# Mutating a helical minibinder against a CheX-like protein

The surface covered by this binder lay on a chemotaxis phosphatase CheX-like domain-containing protein from Paenibacillus. It was mostly helical, with a patch of methionine and phenylalanine side chains, a polar stretch around a glutamate, and a bordering strand. The binder, a 65-residue miniprotein, laid two helices across it.

Target sequence: MKLENEYYEAVSRVGSNVLSGYLGMSISPLALREQEAAIDERDVAVLIEMLGQLDGQIICAMNEETAKQIVGRMFGGMEVNQLDEMGWSAIKEFGNWFVSGIATEFSNQGLEVNISHPNVNENEALIVGKQQYIVTPLESEYGIIDIYSLLNVKIAS

Starting binder sequence: KTKEDYEQMLEAFLKGQNKLIDAVDKAGNKPILKFRQKSKKDFVKRFEKYIDRKLKEQAEEEKRN

Nothing here was measured; all structures and outcomes were computed.

In the starting design, which served as the first lead, binder Met9, Phe13, Phe43 and Phe47 gathered around target Phe75. Binder Leu20 lay against target Trp97, while binder Gln17, Arg36 and Ser39 made polar contacts with target Glu93. Each design below mutated the current lead, meaning the best binder so far, and was compared with it.

## Lysine 1 to phenylalanine and proline 31 to alanine

Lys1, at the binder's amino terminus, rested on target Met78, and Pro31, in helix 2, grazed target Asn114. In this variant, the binder's predicted hold on the target was weaker. Both new residues kept those contacts, but binder Phe13 lost target Ala90. The pair alone could not show which mutation was responsible.

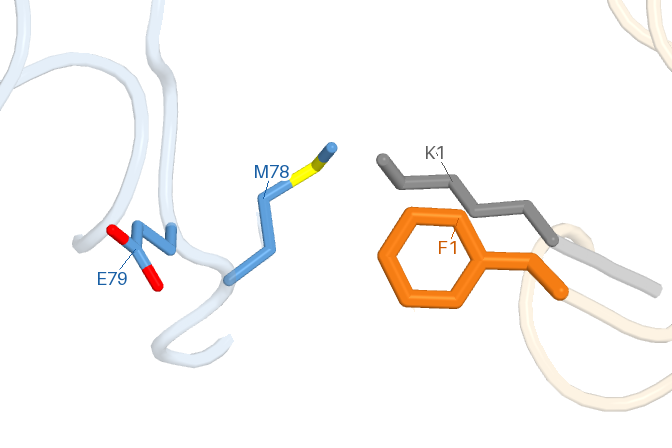
Lysine 1 to phenylalanine is shown with the old side chain in gray, the new one in orange, and target Met78 and Glu79 in blue. Only one of the repeated predictions is pictured each time, with dashes for its possible hydrogen bonds; some don't hold up in repeat predictions, and the text doesn't count them.

## Alanine 27 to glutamate

Binder Ala27, in helix 1, only brushed target Thr104 and Asn108. As I read the prediction, glutamate was a non-event for binding. It settled against both residues and hydrogen-bonded to Asn108, while binder Leu20 lost target Ser100. The cost of stripping water from a carboxylate may have offset the new bond.

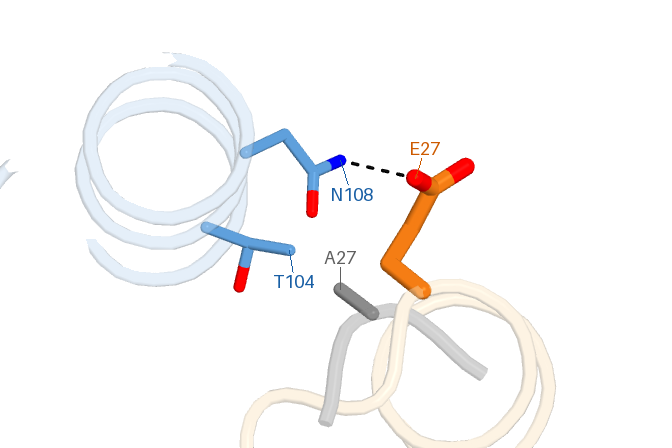
Alanine 27 to glutamate is shown beside target Thr104 and Asn108.

## Alanine 27 to threonine

The same alanine, just within reach of target Thr104 and Asn108, became a small, branched, polar residue. The variant behaved in the model much like the current lead. Threonine made fuller contact with both partners, suggesting that extra packing on this polar patch was worth little.

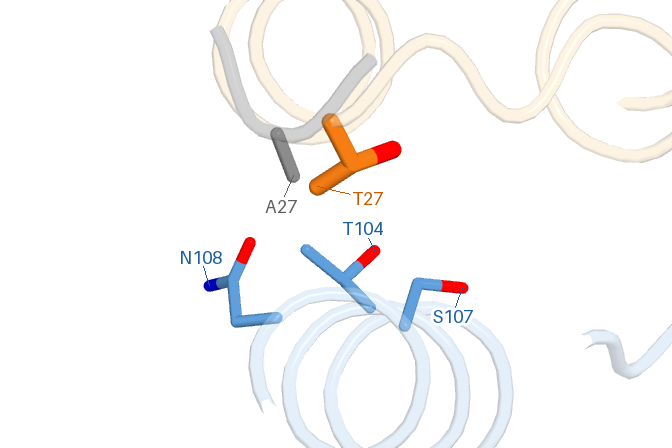
Alanine 27 to threonine is shown with target Thr104, Ser107 and Asn108.

## Lysine 1 to phenylalanine

Binder Lys1, which lay on target Met78, was now mutated alone. Grafting phenylalanine onto the current lead loosened its predicted grip, so this mutation could account for the earlier pair's result. The ring still touched Met78, and the contacts did not explain the loss.

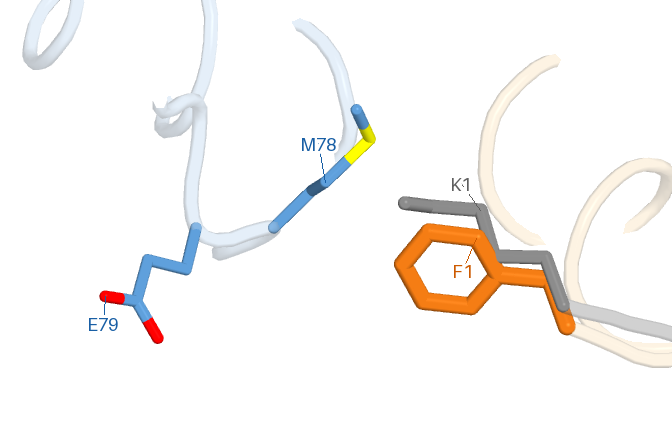
Lysine 1 to phenylalanine is shown near target Met78 and Glu79.

## Lysine 19 to isoleucine

Binder Lys19, in helix 1, leaned on target Tyr22. In the isoleucine variant, the computed hold was essentially unchanged. Ile19 found no lasting partner, and binder Arg36 lost its packing against target Asn96, so both contacts appeared dispensable.

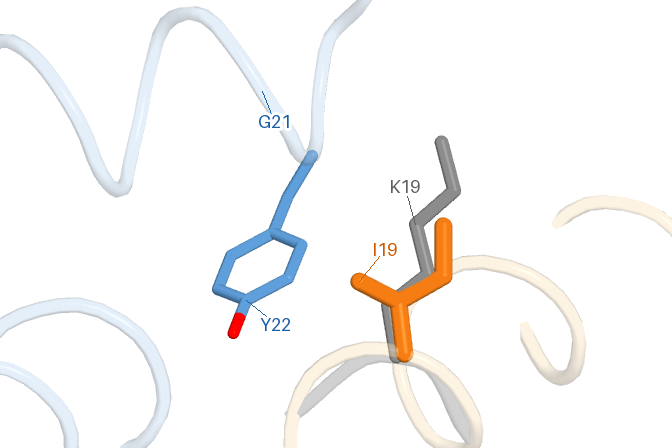
Lysine 19 to isoleucine is shown with target Gly21 and Tyr22.

## Methionine 9 to isoleucine and lysine 19 to glutamate

In the binder's first helix, Met9 touched target Phe75 and Met78, and Lys19 touched target Tyr22. To my eye, the pair was a predicted loss for binding. Ile9 kept its partners, whereas Glu19 had no stable contact. Binder Lys1, Phe13 and Leu20 also parted from target Met78, Ala90 and Ser100, respectively, hinting that helix 1 sat differently.

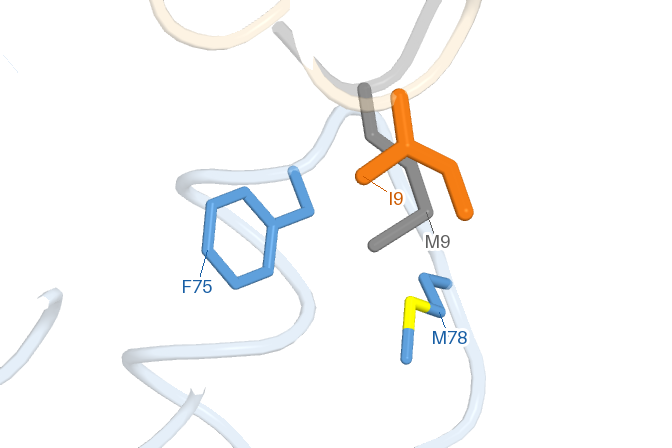
Methionine 9 to isoleucine is shown against target Phe75 and Met78.

## Methionine 9 to isoleucine

This design changed only binder Met9, the neighbor of target Phe75 and Met78. It behaved as a compromised binder in the prediction, so the previous loss did not require Glu19. Isoleucine touched the same residues, leaving shape as a possible cause: methionine is flexible, while isoleucine branches near the backbone and may have fitted the patch less closely.

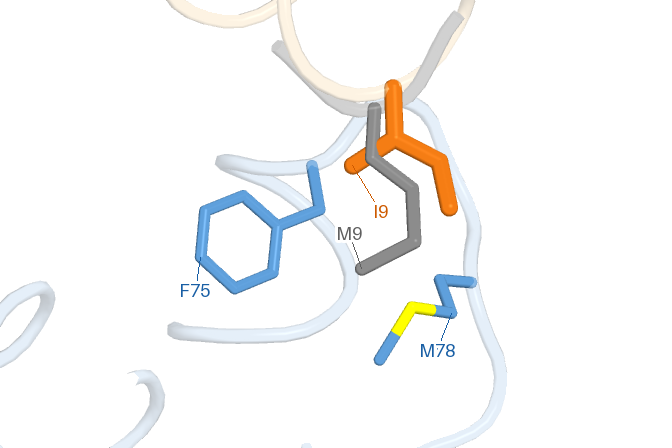
Methionine 9 to isoleucine is shown with target Phe75 and Met78.

## Glycine 16 to glutamine and tyrosine 50 to methionine

Binder Gly16, in helix 1, skimmed target Tyr22 and Trp97. Binder Tyr50, in helix 2, lay across target Asp84, Glu85 and Met86 and hydrogen-bonded to Asp84. Adding both mutations to the current lead loosened its modelled grip.

Gln16 pressed against both of glycine's neighbors, and binder Arg46 gained a hydrogen bond to target Ser89, but Met50 lost Asp84 entirely. Removing the tyrosine hydroxyl was a plausible cause, although neither mutation was tested alone.

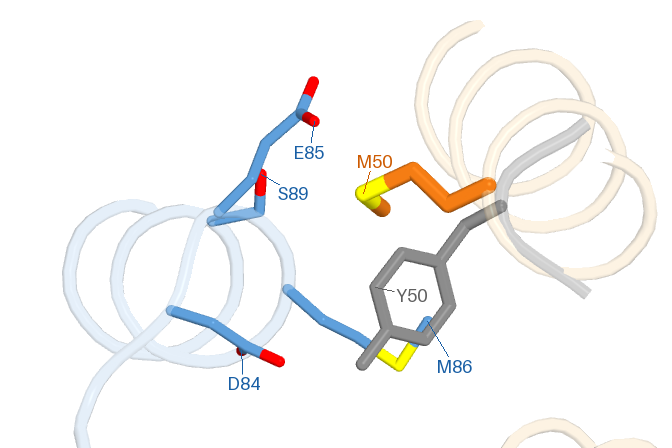
Tyrosine 50 to methionine is shown with target Asp84, Glu85, Met86 and Ser89.

## Proline 31 to leucine

Binder Pro31, near the start of helix 2, had only glancing contact with target Asn114. With leucine there, the predicted hold stayed about the same. The larger side chain still only grazed Asn114, suggesting that this position contributed little to the interface.

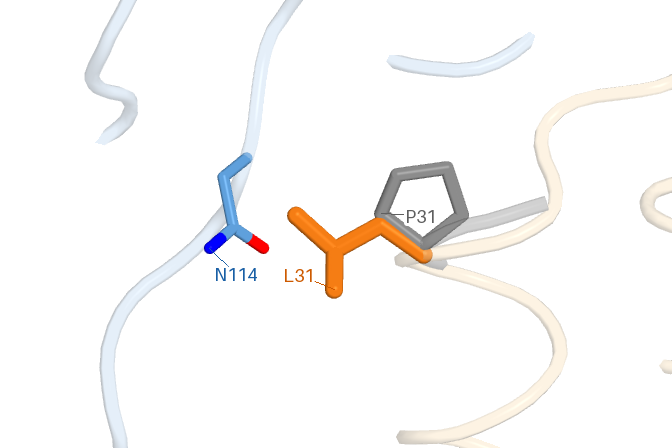
Proline 31 to leucine is shown beside target Asn114.

## Phenylalanine 47 to valine

Binder Phe47, in helix 2, packed against target Phe75 and Met86. I read valine as a large predicted loss for binding. It reached only Met86, and binder Phe13 lost both its backbone hydrogen bond to target Met74 and its contact with target Ala90. A new hydrogen bond from binder Arg46 to target Ser89 did not compensate. So short a side chain probably underfilled the hydrophobic cluster and unsettled its neighbors.

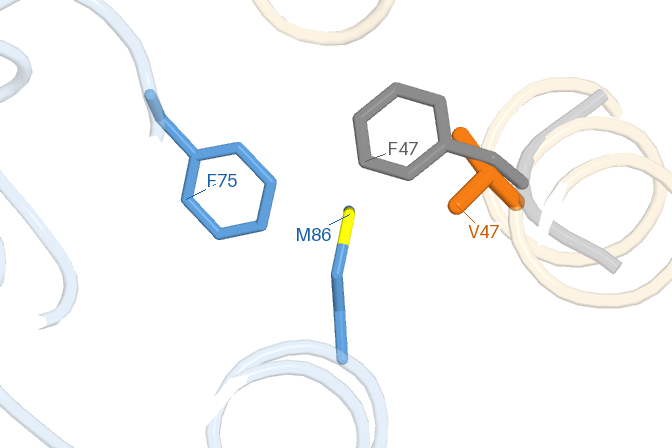
Phenylalanine 47 to valine is shown with target Phe75 and Met86.

## Serine 39 to alanine

Binder Ser39, in helix 2, hydrogen-bonded to target Glu93. The alanine variant was modelled as roughly equivalent to the current lead, which was still the starting design. Ala39 lost the bond and scarcely reached Glu93. The serine's bond may have been worth little more than bonds to water.

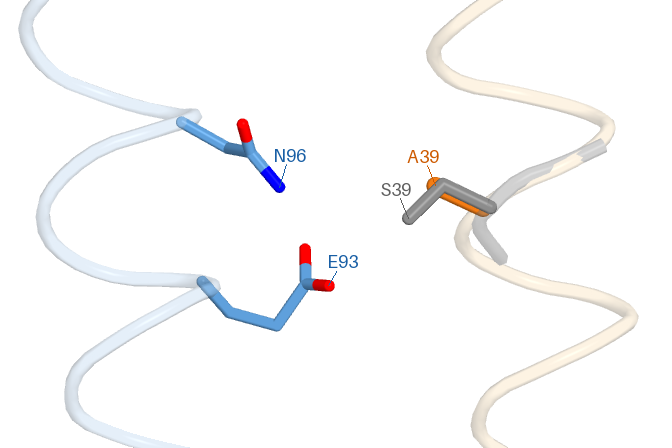
Serine 39 to alanine is shown near target Glu93 and Asn96.

## Alanine 27 to glycine and serine 39 to arginine

Binder Ala27 lightly touched target Thr104 and Asn108, and binder Ser39 bonded to target Glu93. Grafting both mutations onto the current lead improved its predicted grip, and both were carried forward.

Gly27 remained marginal. Arg39 formed a salt bridge with Glu93, hydrogen-bonded to target His117 and rested on target Pro118. Hydrogen bonds also appeared from binder Asn29 to the backbone of target Val113, and from binder Arg36 to target Asn96. Arginine's charge and reach offered a likely explanation, but this design did not separate the mutations.

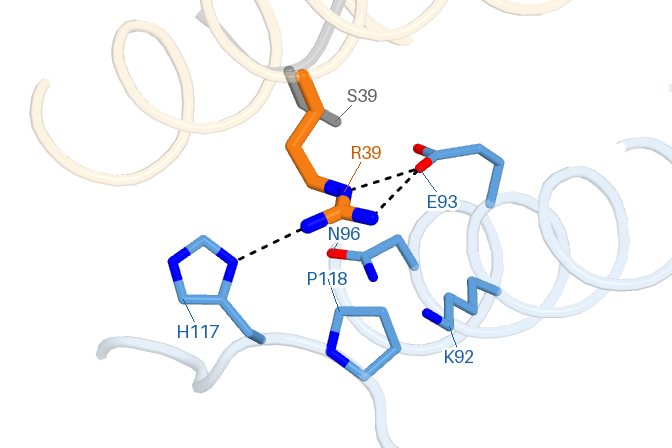
Serine 39 to arginine is shown among target Lys92, Glu93, Asn96, His117 and Pro118.

## Isoleucine 32 to leucine

In the current lead, Ile32 of helix 2 touched target Ala103 and Asn114. In the leucine variant, the computed hold was stronger, and the mutation was kept. Leu32 lay against target Ile115 instead, and binder Phe35 gained target Ser116, though binder Asn29 lost its packing against target Ser107. Branching farther from the backbone probably suited the nonpolar side chain on the target's strand.

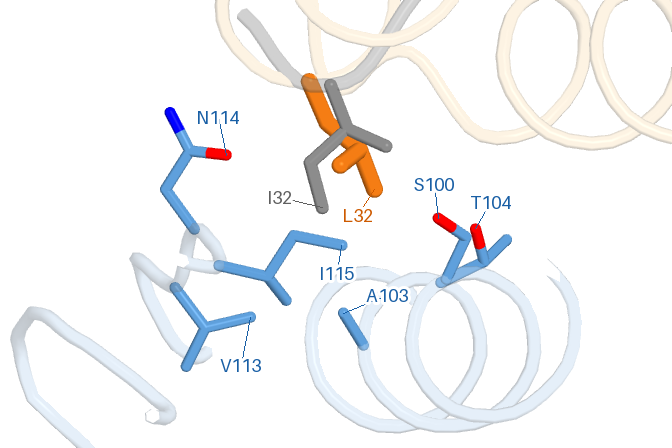
Isoleucine 32 to leucine is shown with target Ser100, Ala103, Thr104, Val113, Asn114 and Ile115.

## Arginine 36 to asparagine

Binder Arg36, in helix 2, formed a salt bridge with target Glu93. As I see it, asparagine was a predicted gain for binding, and this design became the current lead.

Asn36 hydrogen-bonded to target Asn96 and Ser100, and binder Leu32 also reached Ser100. Binder Arg39 stopped packing against Glu93 but kept its salt bridge. With that charge already paired, a short amide may have served better than another arginine.

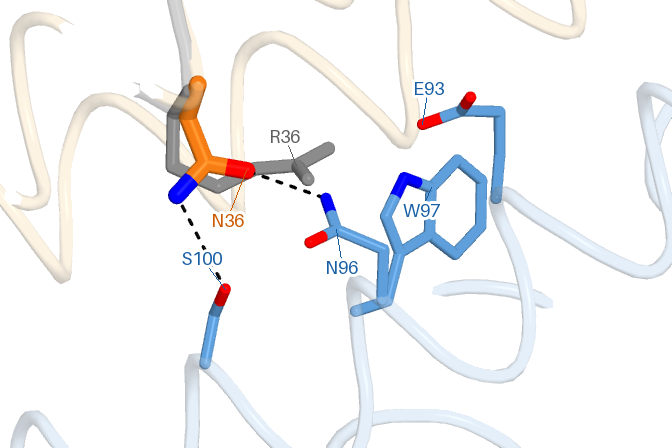
Arginine 36 to asparagine is shown with target Glu93, Asn96, Trp97 and Ser100.

## Alanine 12 to phenylalanine

Binder Ala12, in helix 1, sat against target Phe75. In the prediction, the variant bound about as well as the current lead and was not kept. The ring retained Phe75 and added target Gly76, perhaps lying along the rim of the patch without filling a pocket.

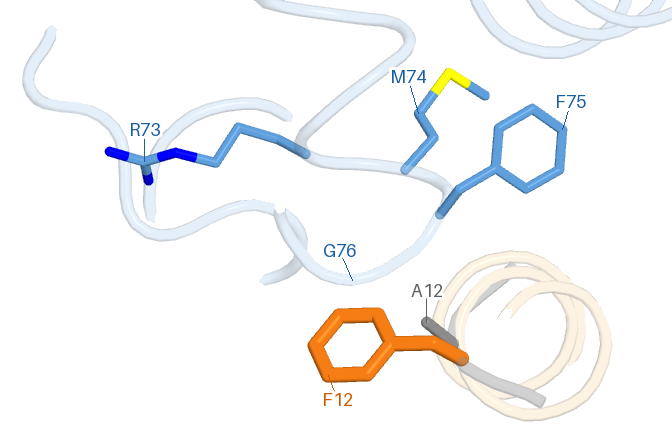
Alanine 12 to phenylalanine is shown beside target Arg73, Met74, Phe75 and Gly76.

## Glycine 27 to alanine

Binder Gly27 skirted target Thr104, Ser107 and Asn108. Restoring alanine left the modelled grip about the same, so glycine stayed. The contacts remained faint. This reversal pointed to Arg39 as the source of the earlier paired gain.

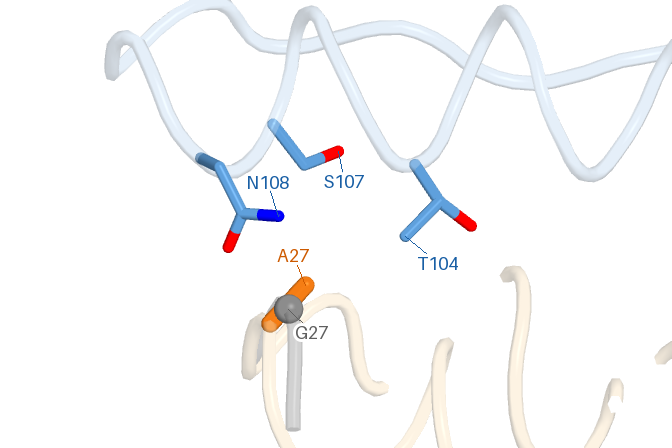
Glycine 27 to alanine is shown near target Thr104, Ser107 and Asn108.

## Valine 24 to isoleucine

Binder Val24, in helix 1, made slight contact with target Ser100 and Thr104. In the isoleucine variant, the expected hold was essentially unchanged, and valine stayed. The added carbon apparently did too little to firm up either contact.

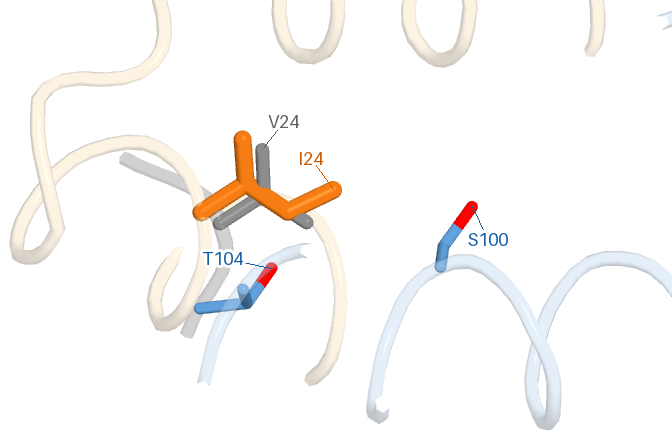
Valine 24 to isoleucine is shown with target Ser100 and Thr104.

## Phenylalanine 47 to leucine

Binder Phe47 still lay against target Phe75 and Met86. I would call leucine a non-event for predicted binding, and it was not adopted. Like valine, it lost Phe75, so that contact alone could not explain valine's result. Here binder Phe13 kept its backbone bond, and binder Phe43 gained target Ala90. The longer leucine may have supported the cluster better, although the two mutations were made in different leads.

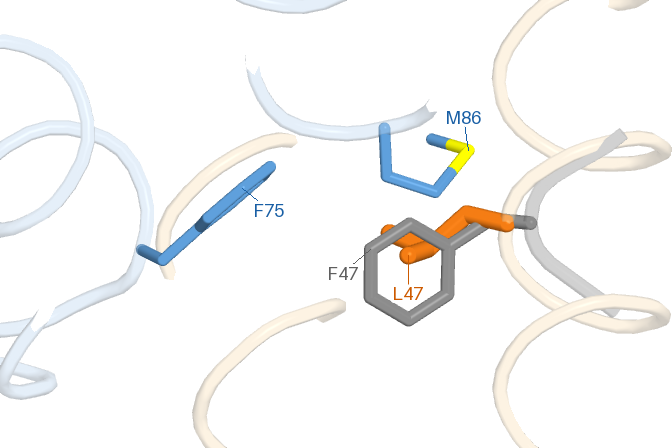
Phenylalanine 47 to leucine is shown with target Phe75 and Met86.

## The best design and what the target favored

The best design combined alanine 27 to glycine, isoleucine 32 to leucine, arginine 36 to asparagine and serine 39 to arginine. It ranked far above the start in predicted binding, and its interface was modelled with confidence.

Final binder sequence: KTKEDYEQMLEAFLKGQNKLIDAVDKGGNKPLLKFNQKRKKDFVKRFEKYIDRKLKEQAEEEKRN

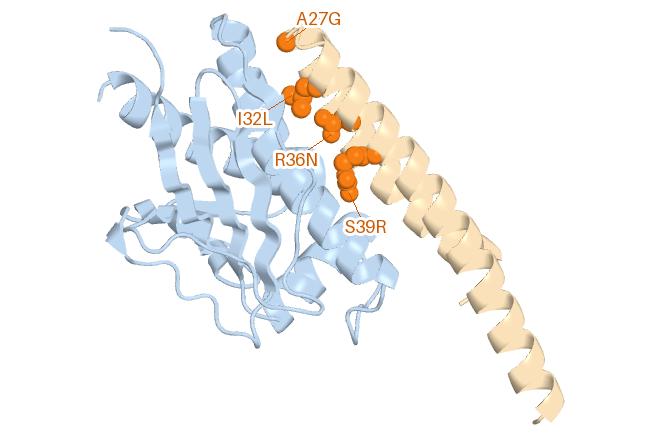
The final complex is shown with the target in pale blue, the binder in pale orange, and side chains that differ from the start as orange spheres.

Over target Phe75, Met78 and Met86, the predictions favored a well-fitted hydrophobic cluster, with flexible methionine at binder position 9 and phenylalanine or leucine at 47. Binder Phe13 and Phe43 completed that cluster, and binder Gln17 and Leu20 covered target Trp97, though these were never varied. Binder Tyr50 and Arg53 met the target's acidic Asp84 and Glu85.

Along helix 2, the predictions favored leucine at 32 against target Ile115, a short amide at 36 for target Asn96 and Ser100, and a long, positive side chain at 39 linking target Glu93 and His117. They disfavored phenylalanine at binder position 1, isoleucine at 9, valine at 47, and glutamine at 16 combined with methionine at 50. Single mutations at 12, 19, 24, 27 and 31 made little predicted difference, even when they added contacts.